Designing a minibinder for an Enterococcus faecalis DUF4176 protein

A phenylalanine at the end of a helix is the landmark of this site on the DUF4176 domain-containing protein from Enterococcus faecalis. The starting design, a 93-residue minibinder, surrounds that ring with aliphatic side chains and lays its own strand along a strand of the target.

Target sequence: MVKKQVVLTVPQFKRFMGFVDTIFTEIYPIGTIVELDEELLTEDVKVLFTTDELGLFVSVQGRKLTIPETQMMIDYVGTLWPFGLQAEVEPIYFNSVMVKRVISEGPTNAYEEKFTFEVLRKQLVQDEKYSCTYV

Starting binder: EEELEDKAEKIDKLLEKLDGDDDDEDSDKTITIDLEFDNFGELFFLVADAFLEDVDDVFPSVRKKLKDNKKEIEASLKKLRKEMKLWFKEEGL

Predicted starting complex, target first:
């Protein structure tokens, strides 16, 4: 008889939530413009935004990246929008939980959807990888 | 029936899969979650299927589930993340 409850250790629950996130959390297409939640940003990241007159806007340029130094997986890398990629501007790394709202969704079609599902969900589950949000 | 025994086996196997090789001293702390809490049970067994079955056999079903039930799944994730947010705050994460 299946019990009505499941008992999970702390590490088991964190890993479970990480895999739920990999499988089910929305993954924005490249080119999506998001506003980040200032309360979730460190001062190091805040200095990368150069204006009092614009929000904390970032254009998604990469998704589901492993940082070699730490082996941590981060959900997104992007650039300050609307400045874009400049030689002397550092990229902005962020996780989906840091997104306050979506300003504009990037282009998507069946080809982009297939890549997202096959590579950024299925392959990551097979590799037992998930966002550093849940580590 | 056999379906009930299959689910009990899936619970046990997923819990083993969620064990880490190098879990720390906090591994004896636990969280108890009702399988009927919102859609937790459904999500739990979908994750179990994704790990314990042939991925090529299971992932079309997961893809269809995502497409057909997006709003319900998003609501469940939102509730689970609220529980986890309080939990991470306590753990210092």
């Amino acid at each position: 008889m299946v019990k009505k409850q499941v008992v999970l250790t702390v590490p088991q629950f964190k890993r479970f939530m990480g895999f739920v996130d990999t499988i089910f959390t929305e993954i924005y297409p490249i080119g999506t413009i998001v506003e980040l939640d200032e309360e979730l940003l460190t001062e190091d990241v805040k200095v990368l935004f150069t204006t009092d007159e614009l929000g904390l806007f970032v254009s998604v340029q990469g998704r589901k990246l492993t940082i070699p130094e730490t082996q941590m997986m981060i959900d997104y890398v992007g650039t300050l929008w609307p400045f874009g990629l400049q030689a002397e501007v550092e990229p902005i790394y962020f996780n989906s939980v840091m997104v306050k709202r979506v300003i504009s969704e990037g282009p998507t079609n069946a080809y982009e959807e297939k890549f997202t599902f096959e590579v950024l969900r299925k392959q990551l589950v097979q590799d037992e990888k998930y966002s550093c949000t849940y580590v | 029936e056999e379906e009930l025994e299959d689910k009990a086996e899936k619970i046990d196997k997923l819990l083993e899969k969620l064990d880490g090789d190098d879990d720390d001293e906090d591994s004896d702390k636990t969280i108890t979650i009702d399988l009927e809490f919102d859609n937790f049970g459904e999500l739990f067994f979908l994750v179990a299927d994704a790990f314990l079955e042939d991925v090529d056999d299971v992932f079309p079903s997961v893809r269809k589930k995502l497409k057909d039930n997006k709003k319900e799944i998003e609501a469940s994730l939102k509730k689970l993340r609220k529980e986890m947010k309080l939990w991470f705050k306590e753990e210092g994460l």

All structures and effects here are computed, and each outcome comes from a prediction of the interface, not from an assay. Each trial is compared with the template, meaning the best design so far. Mutations are always in the binder, and the landmark ring is target Phe24.

Trial 1. The mutation p.Asp19His alters a loop residue that hydrogen-bonds to target Gln12. It is expected to reduce affinity, so the template stays. Histidine only grazes target Gln12 and Arg15, and the hydrogen bond is gone. A compact carboxylate probably suits this polar, positively charged spot better than an imidazole ring.

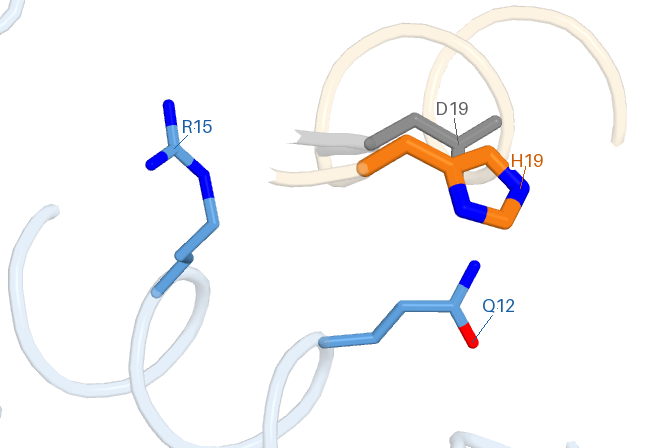
Close-up of p.Asp19His with target Gln12 and Arg15, showing the old side chain in gray, the new one in orange and target residues in blue. The close-ups each come from a single predicted structure, whose polar contacts are dashed; a bond that most other predictions lack is treated as absent in the text.

Trial 2. In p.Leu93Tyr, the binder's last residue, which has no steady contact with the target, becomes aromatic. The change is predicted to be tolerated, with no clear gain, and is not kept. Tyrosine finds no lasting partner either, which likely explains why the swap matters so little.

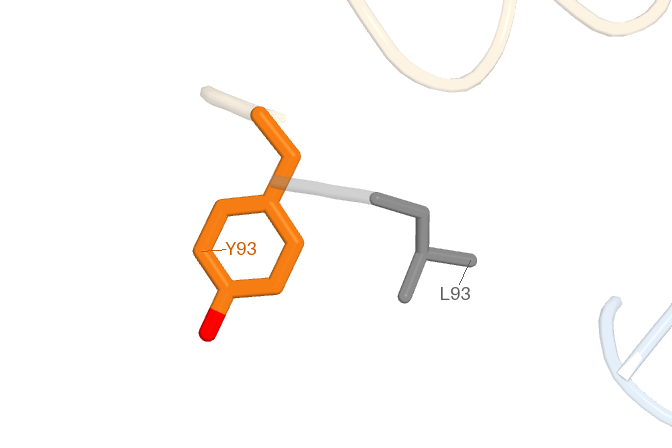
Close-up of p.Leu93Tyr, with no target residue near enough to draw.

Trial 3. Binder Leu35, the site of p.Leu35Lys, lies in the strand, where it shares a backbone hydrogen bond with target Lys4 and rests against Lys4 and Val6. The mutation is predicted to be severely damaging and is dropped. The variant cannot be placed on the target with confidence, so its contacts are unknown. Plausibly, a positive charge fits poorly between a hydrophobic valine and another lysine.

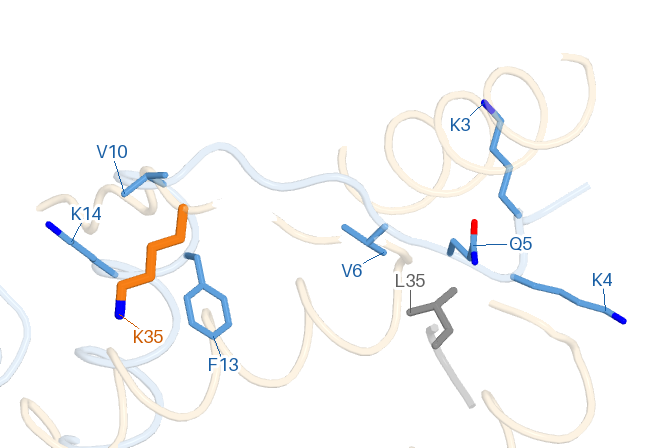
Close-up of p.Leu35Lys, overlaid on the template's pose, with target residues including Lys4 and Val6.

Trial 4. With p.Phe59Tyr, a hydroxyl is added to a helix 3 ring that sits against target Phe117, Arg121, Lys122 and Val125. This is predicted to destabilize the complex greatly, and phenylalanine stays. Tyrosine keeps only Phe117, and other contacts vanish too, including the salt bridge from binder Lys17 to target Glu128. The patch, formed partly by the hydrocarbon stems of arginine and lysine, may have no room or partner for a polar tip.

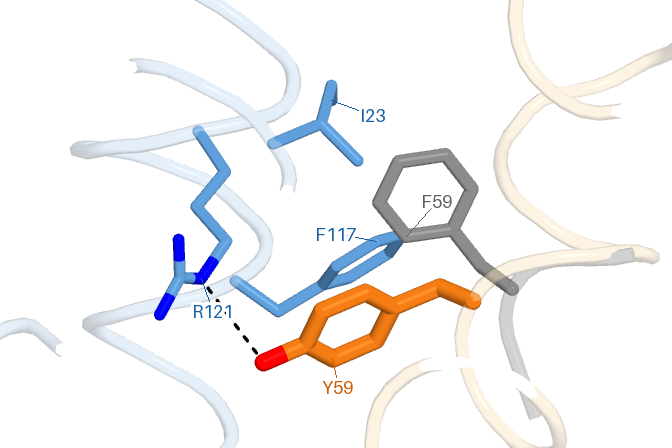
Close-up of p.Phe59Tyr with target Ile23, Phe117 and Arg121.

Trial 5. At the same position, p.Phe59Met replaces the ring that touches target Phe117, Arg121, Lys122 and Val125 with a flexible chain. Predicted affinity is about unchanged, and the template stands. Methionine retains all of these partners, although binder Leu77 loses target Val20. The patch seems to need nonpolar reach more than aromaticity.

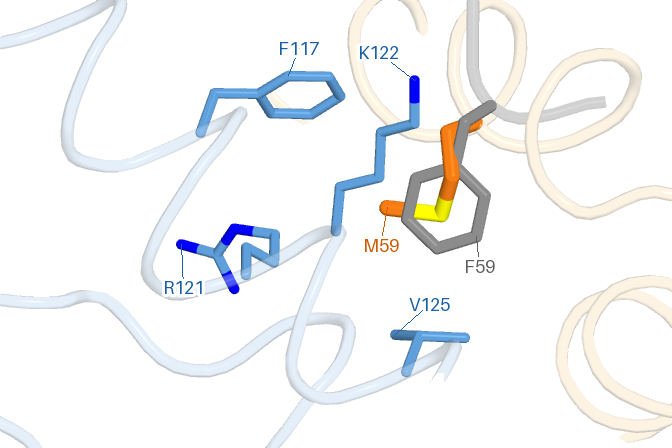
Close-up of p.Phe59Met with target Phe117, Arg121, Lys122 and Val125.

Trial 6. Near the end of helix 3, p.Glu91Leu replaces a glutamate that makes no steady target contact. The mutation is predicted to be advantageous, and this variant becomes the template. Leucine only brushes target Val10, but binder Trp87 moves from Val10 to target Phe13, and binder Phe88 also reaches Phe13. Farther off, binder Lys70 meets target Glu26, while Leu77 loses target Val20. Removing a charge beside this hydrophobic cluster may help the helix settle.

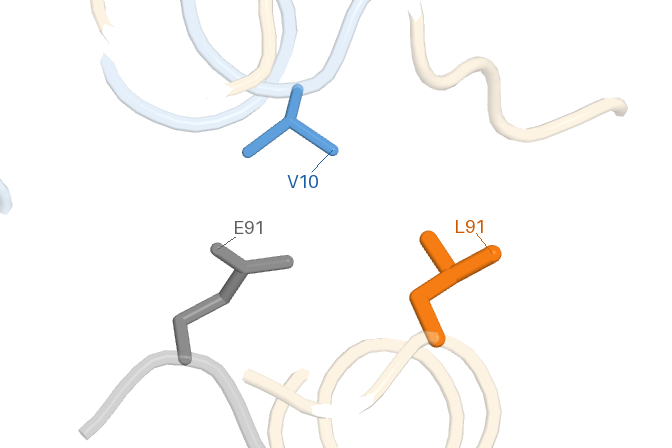
Close-up of p.Glu91Leu with target Val10.

Trial 7. The mutation p.Glu74Lys reverses the charge of a helix 3 residue lying close to the similarly charged target Glu26. Affinity is expected to fall, so glutamate remains. Lysine forms no salt bridge, nor any other steady contact. Contacts also rearrange in helix 1, where binder Lys17 loses its salt bridge to target Glu128. These distant changes have no clear explanation, but the trial shows that opposite charges on paper need not pair in a model.

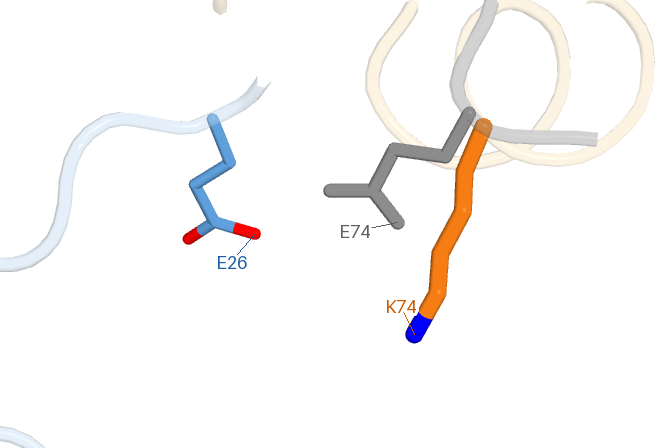
Close-up of p.Glu74Lys with target Glu26.

Trial 8. In helix 2, p.Phe51Met replaces a ring that contacts target Phe19 and Glu128 in the current template. It is expected to enhance affinity and is carried forward. Methionine keeps both partners, and binder Leu15 gains packing against target Gln12. A flexible chain may fit this spot more easily, though such similar contacts say little about the cause.

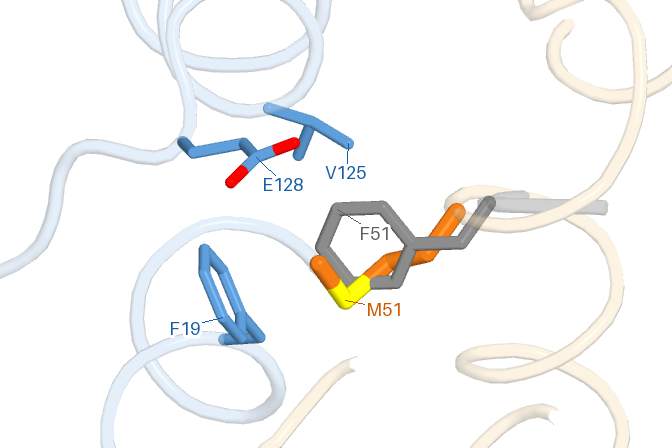
Close-up of p.Phe51Met with target Phe19, Val125 and Glu128.

Trial 9. Binder Leu43 in helix 2 leans on target Phe24, and p.Leu43Gln makes it polar. The complex is predicted to be strongly destabilized, and the variant is set aside. Glutamine has no steady target contact and the binder shifts. New contacts appear, but the Leu15 hydrogen bond to target Gln12 and the Lys17 salt bridge to target Glu128 disappear. An amide is probably a poor substitute in the hydrophobic shell around Phe24.

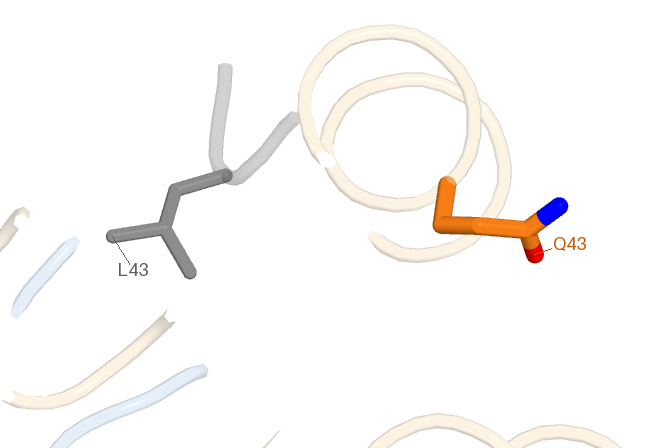
Close-up of p.Leu43Gln, with no target residue within drawing range.

Trial 10. The mutations p.Ala8Ser, p.Thr32Val, p.Asp34Val and p.Glu36Leu arrive together. In the strand, Thr32 touches target Gln5 and Val7, and Asp34 hydrogen-bonds to target Gln5, while Ala8 in helix 1 and Glu36 in a loop lack steady contacts. The set is predicted to stabilize the complex, and all four enter the template. Ser8 hydrogen-bonds to target Lys4, Val32 keeps Gln5, Val34 lies against Lys3, and Leu36 covers Met1 and Lys3. Binder Phe37 also reaches target Val2. Valine favors strands, and the new nonpolar surface may help hold the target's N-terminus, but no single mutation can be credited.

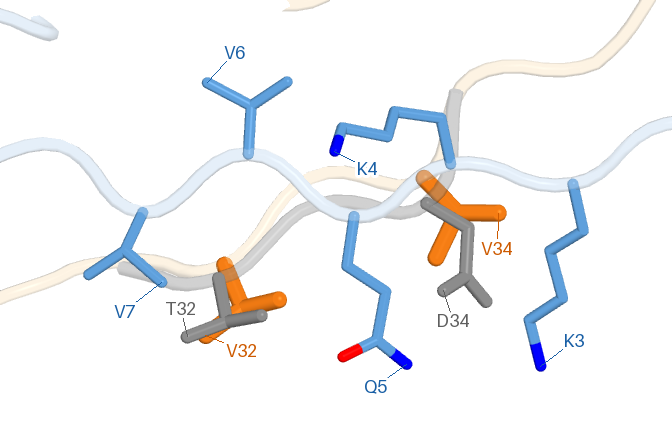
Close-up of p.Thr32Val and p.Asp34Val with target Lys3 through Val7.

Trial 11. The mutation p.Phe59Leu revisits the ring resting on target Phe117, Arg121, Lys122 and Val125. A large reduction in affinity is expected, so the template is unchanged. No reliable binding pose emerges. Methionine was tolerated here, albeit in an earlier template, so hydrophobicity alone seems insufficient. The shorter, branched leucine may fail to span the patch.

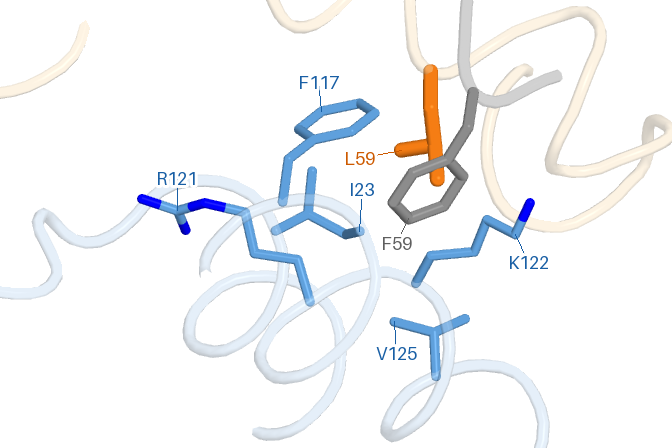
Close-up of p.Phe59Leu with target Ile23, Phe117, Arg121, Lys122 and Val125.

Trial 12. This variant combines p.Phe40Ser, p.Phe59Thr, p.Leu66Trp and p.Arg81Gln. Binder Phe40 touches target Phe16, Phe59 covers the patch just described, and Leu66 contacts target Phe24, Phe117 and Arg121. Binder Arg81 forms a salt bridge with target Asp21 and hydrogen bonds with Thr25 and Tyr134. The combination is predicted to be highly damaging and is discarded. Its placement is too uncertain to reveal contacts. Lost aromatic packing, added bulk and a missing charge could all contribute, and this trial cannot separate them.

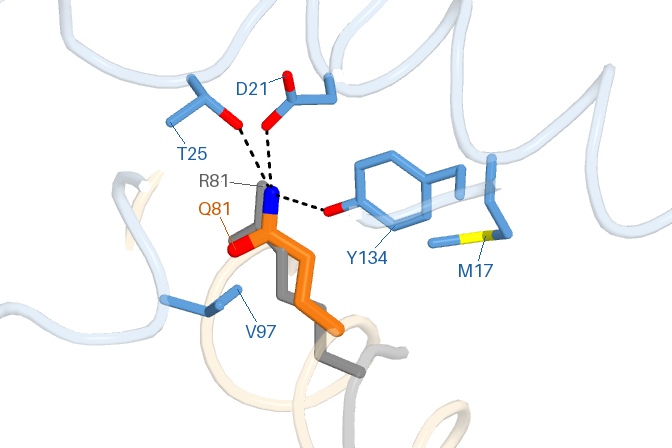
Close-up of p.Arg81Gln, from the combined variant, with target Met17, Asp21, Thr25, Val97 and Tyr134.

Trial 13. In helix 3, p.Ile73Tyr enlarges another neighbor of target Phe24. This is expected to reduce affinity sharply, and isoleucine stays. Tyrosine still touches Phe24, but binder Val47 loses that ring, and binder Val62 moves from target Ile23 to Phe117. The larger side chain probably crowds the shell and displaces its neighbors.

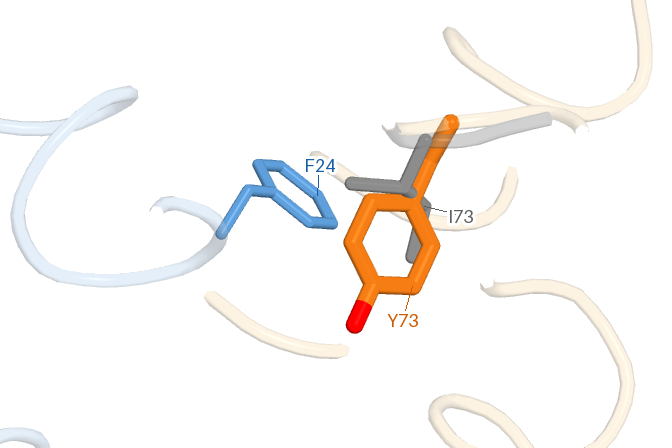
Close-up of p.Ile73Tyr with target Phe24.

Trial 14. Now p.Arg81Gln is made alone, replacing the arginine that links target Asp21, Thr25 and Tyr134. It is predicted to destabilize the complex severely and is not adopted. Glutamine keeps only the hydrogen bond to Tyr134. Being shorter and neutral, it cannot form the salt bridge, and losing this along with the Thr25 bond likely accounts for the drop.

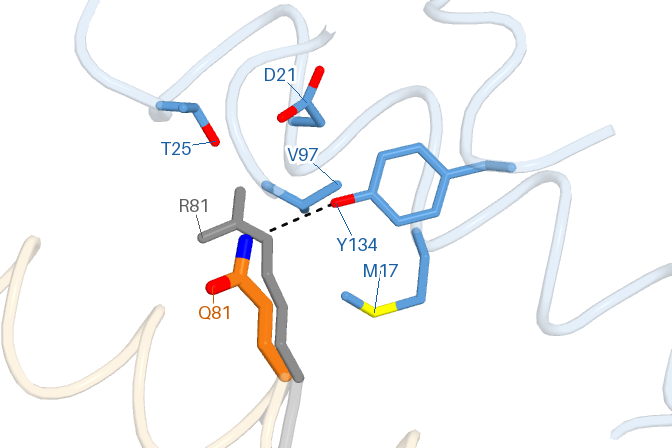
Close-up of p.Arg81Gln alone with target Met17, Asp21, Thr25, Val97 and Tyr134.

Trial 15. Here p.Ile11Val, p.Asp19Gln, p.Val32Ile and p.Leu80Ile are made together. Binder Ile11 touches target Lys4 and Val6, Asp19 hydrogen-bonds to target Gln12, Val32 rests on target Gln5, and Leu80 on target Met17. Together they are predicted to be very damaging, and none is kept. The new isoleucines retain their partners, but Val11 loses Lys4, and Gln19 only skims Gln12 and Arg15. The missing hydrogen bond recalls trial 1 and may contribute, though the blame cannot be apportioned.

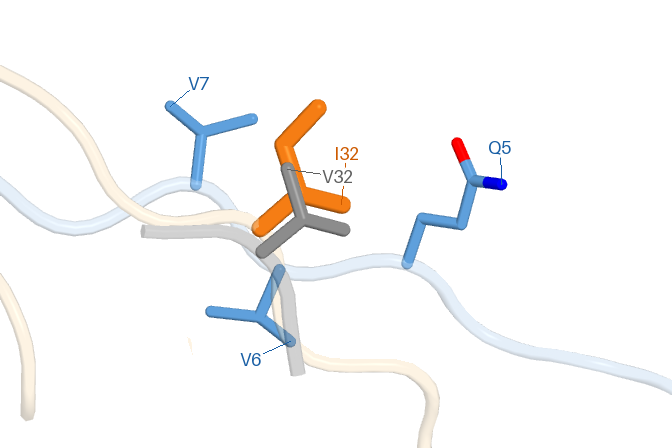
Close-up of p.Val32Ile with target Gln5, Val6 and Val7.

Trial 16. Within helix 2, p.Phe44Pro replaces a ring that bridges target Val6 and Phe16. Expected affinity falls steeply, so the template holds. Proline scarcely reaches Phe16 and loses Val6, while binder Ile11, Thr30 and Val34 each give up a contact near the target's N-terminus. Proline removes bulk and lacks the backbone NH that a helix uses, so both packing and helix shape probably suffer.

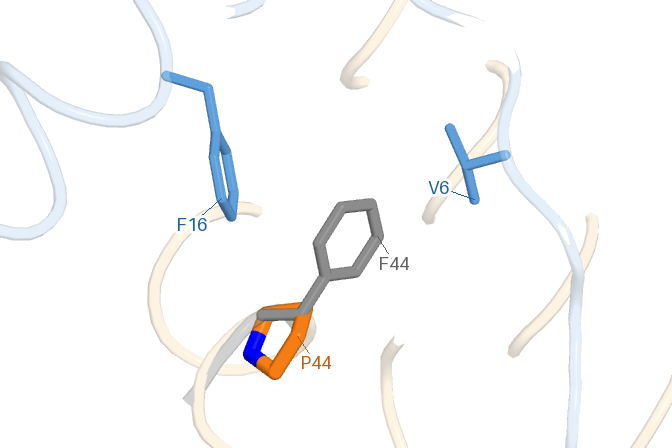
Close-up of p.Phe44Pro with target Val6 and Phe16.

The best design overall is the template from trial 10, carrying p.Ala8Ser, p.Thr32Val, p.Asp34Val, p.Glu36Leu, p.Phe51Met and p.Glu91Leu. Its interface is modelled with confidence, and it is predicted to bind far better than the starting design.

Final binder: EEELEDKSEKIDKLLEKLDGDDDDEDSDKTIVIVLLFDNFGELFFLVADAMLEDVDDVFPSVRKKLKDNKKEIEASLKKLRKEMKLWFKELGL

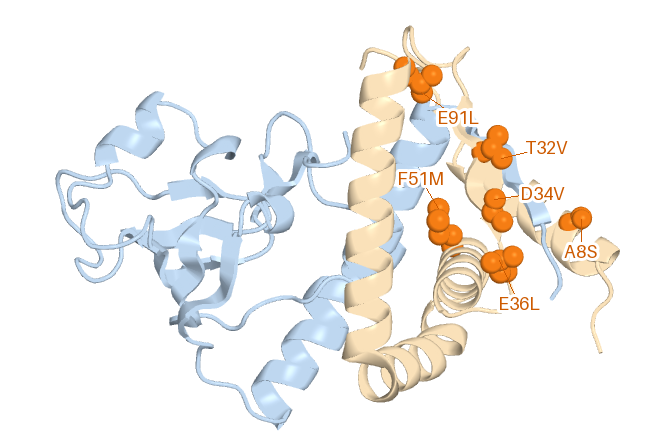
The whole final complex, with the target in pale blue, the binder in pale orange and side chains that differ from the start as orange spheres.

For this target, the predictions favor a binder strand paired with target Lys4, Val6 and Leu8, with leucine at binder position 35, and a hydrophobic face toward target Phe13, Phe16 and Phe24. Binder Phe44 serves Phe16, while the aliphatic Leu43 and Ile73 suit Phe24. Position 59 calls for a nonpolar side chain with reach, phenylalanine or methionine, against the target's Phe117 to Val125 patch. The favored polar anchors are binder Arg81 for target Asp21 and binder Asp19 for target Gln12.

The predicted gains come from methionine at 51, leucine at 91, and, as a group, serine at 8 with nonpolar residues at 32, 34 and 36. The predictions argue against charged or polar replacements at 35 and 43, tyrosine at 59 or 73, leucine at 59, proline at 44, glutamine at 81, and reversing the charge at 74 merely because a like charge lies nearby.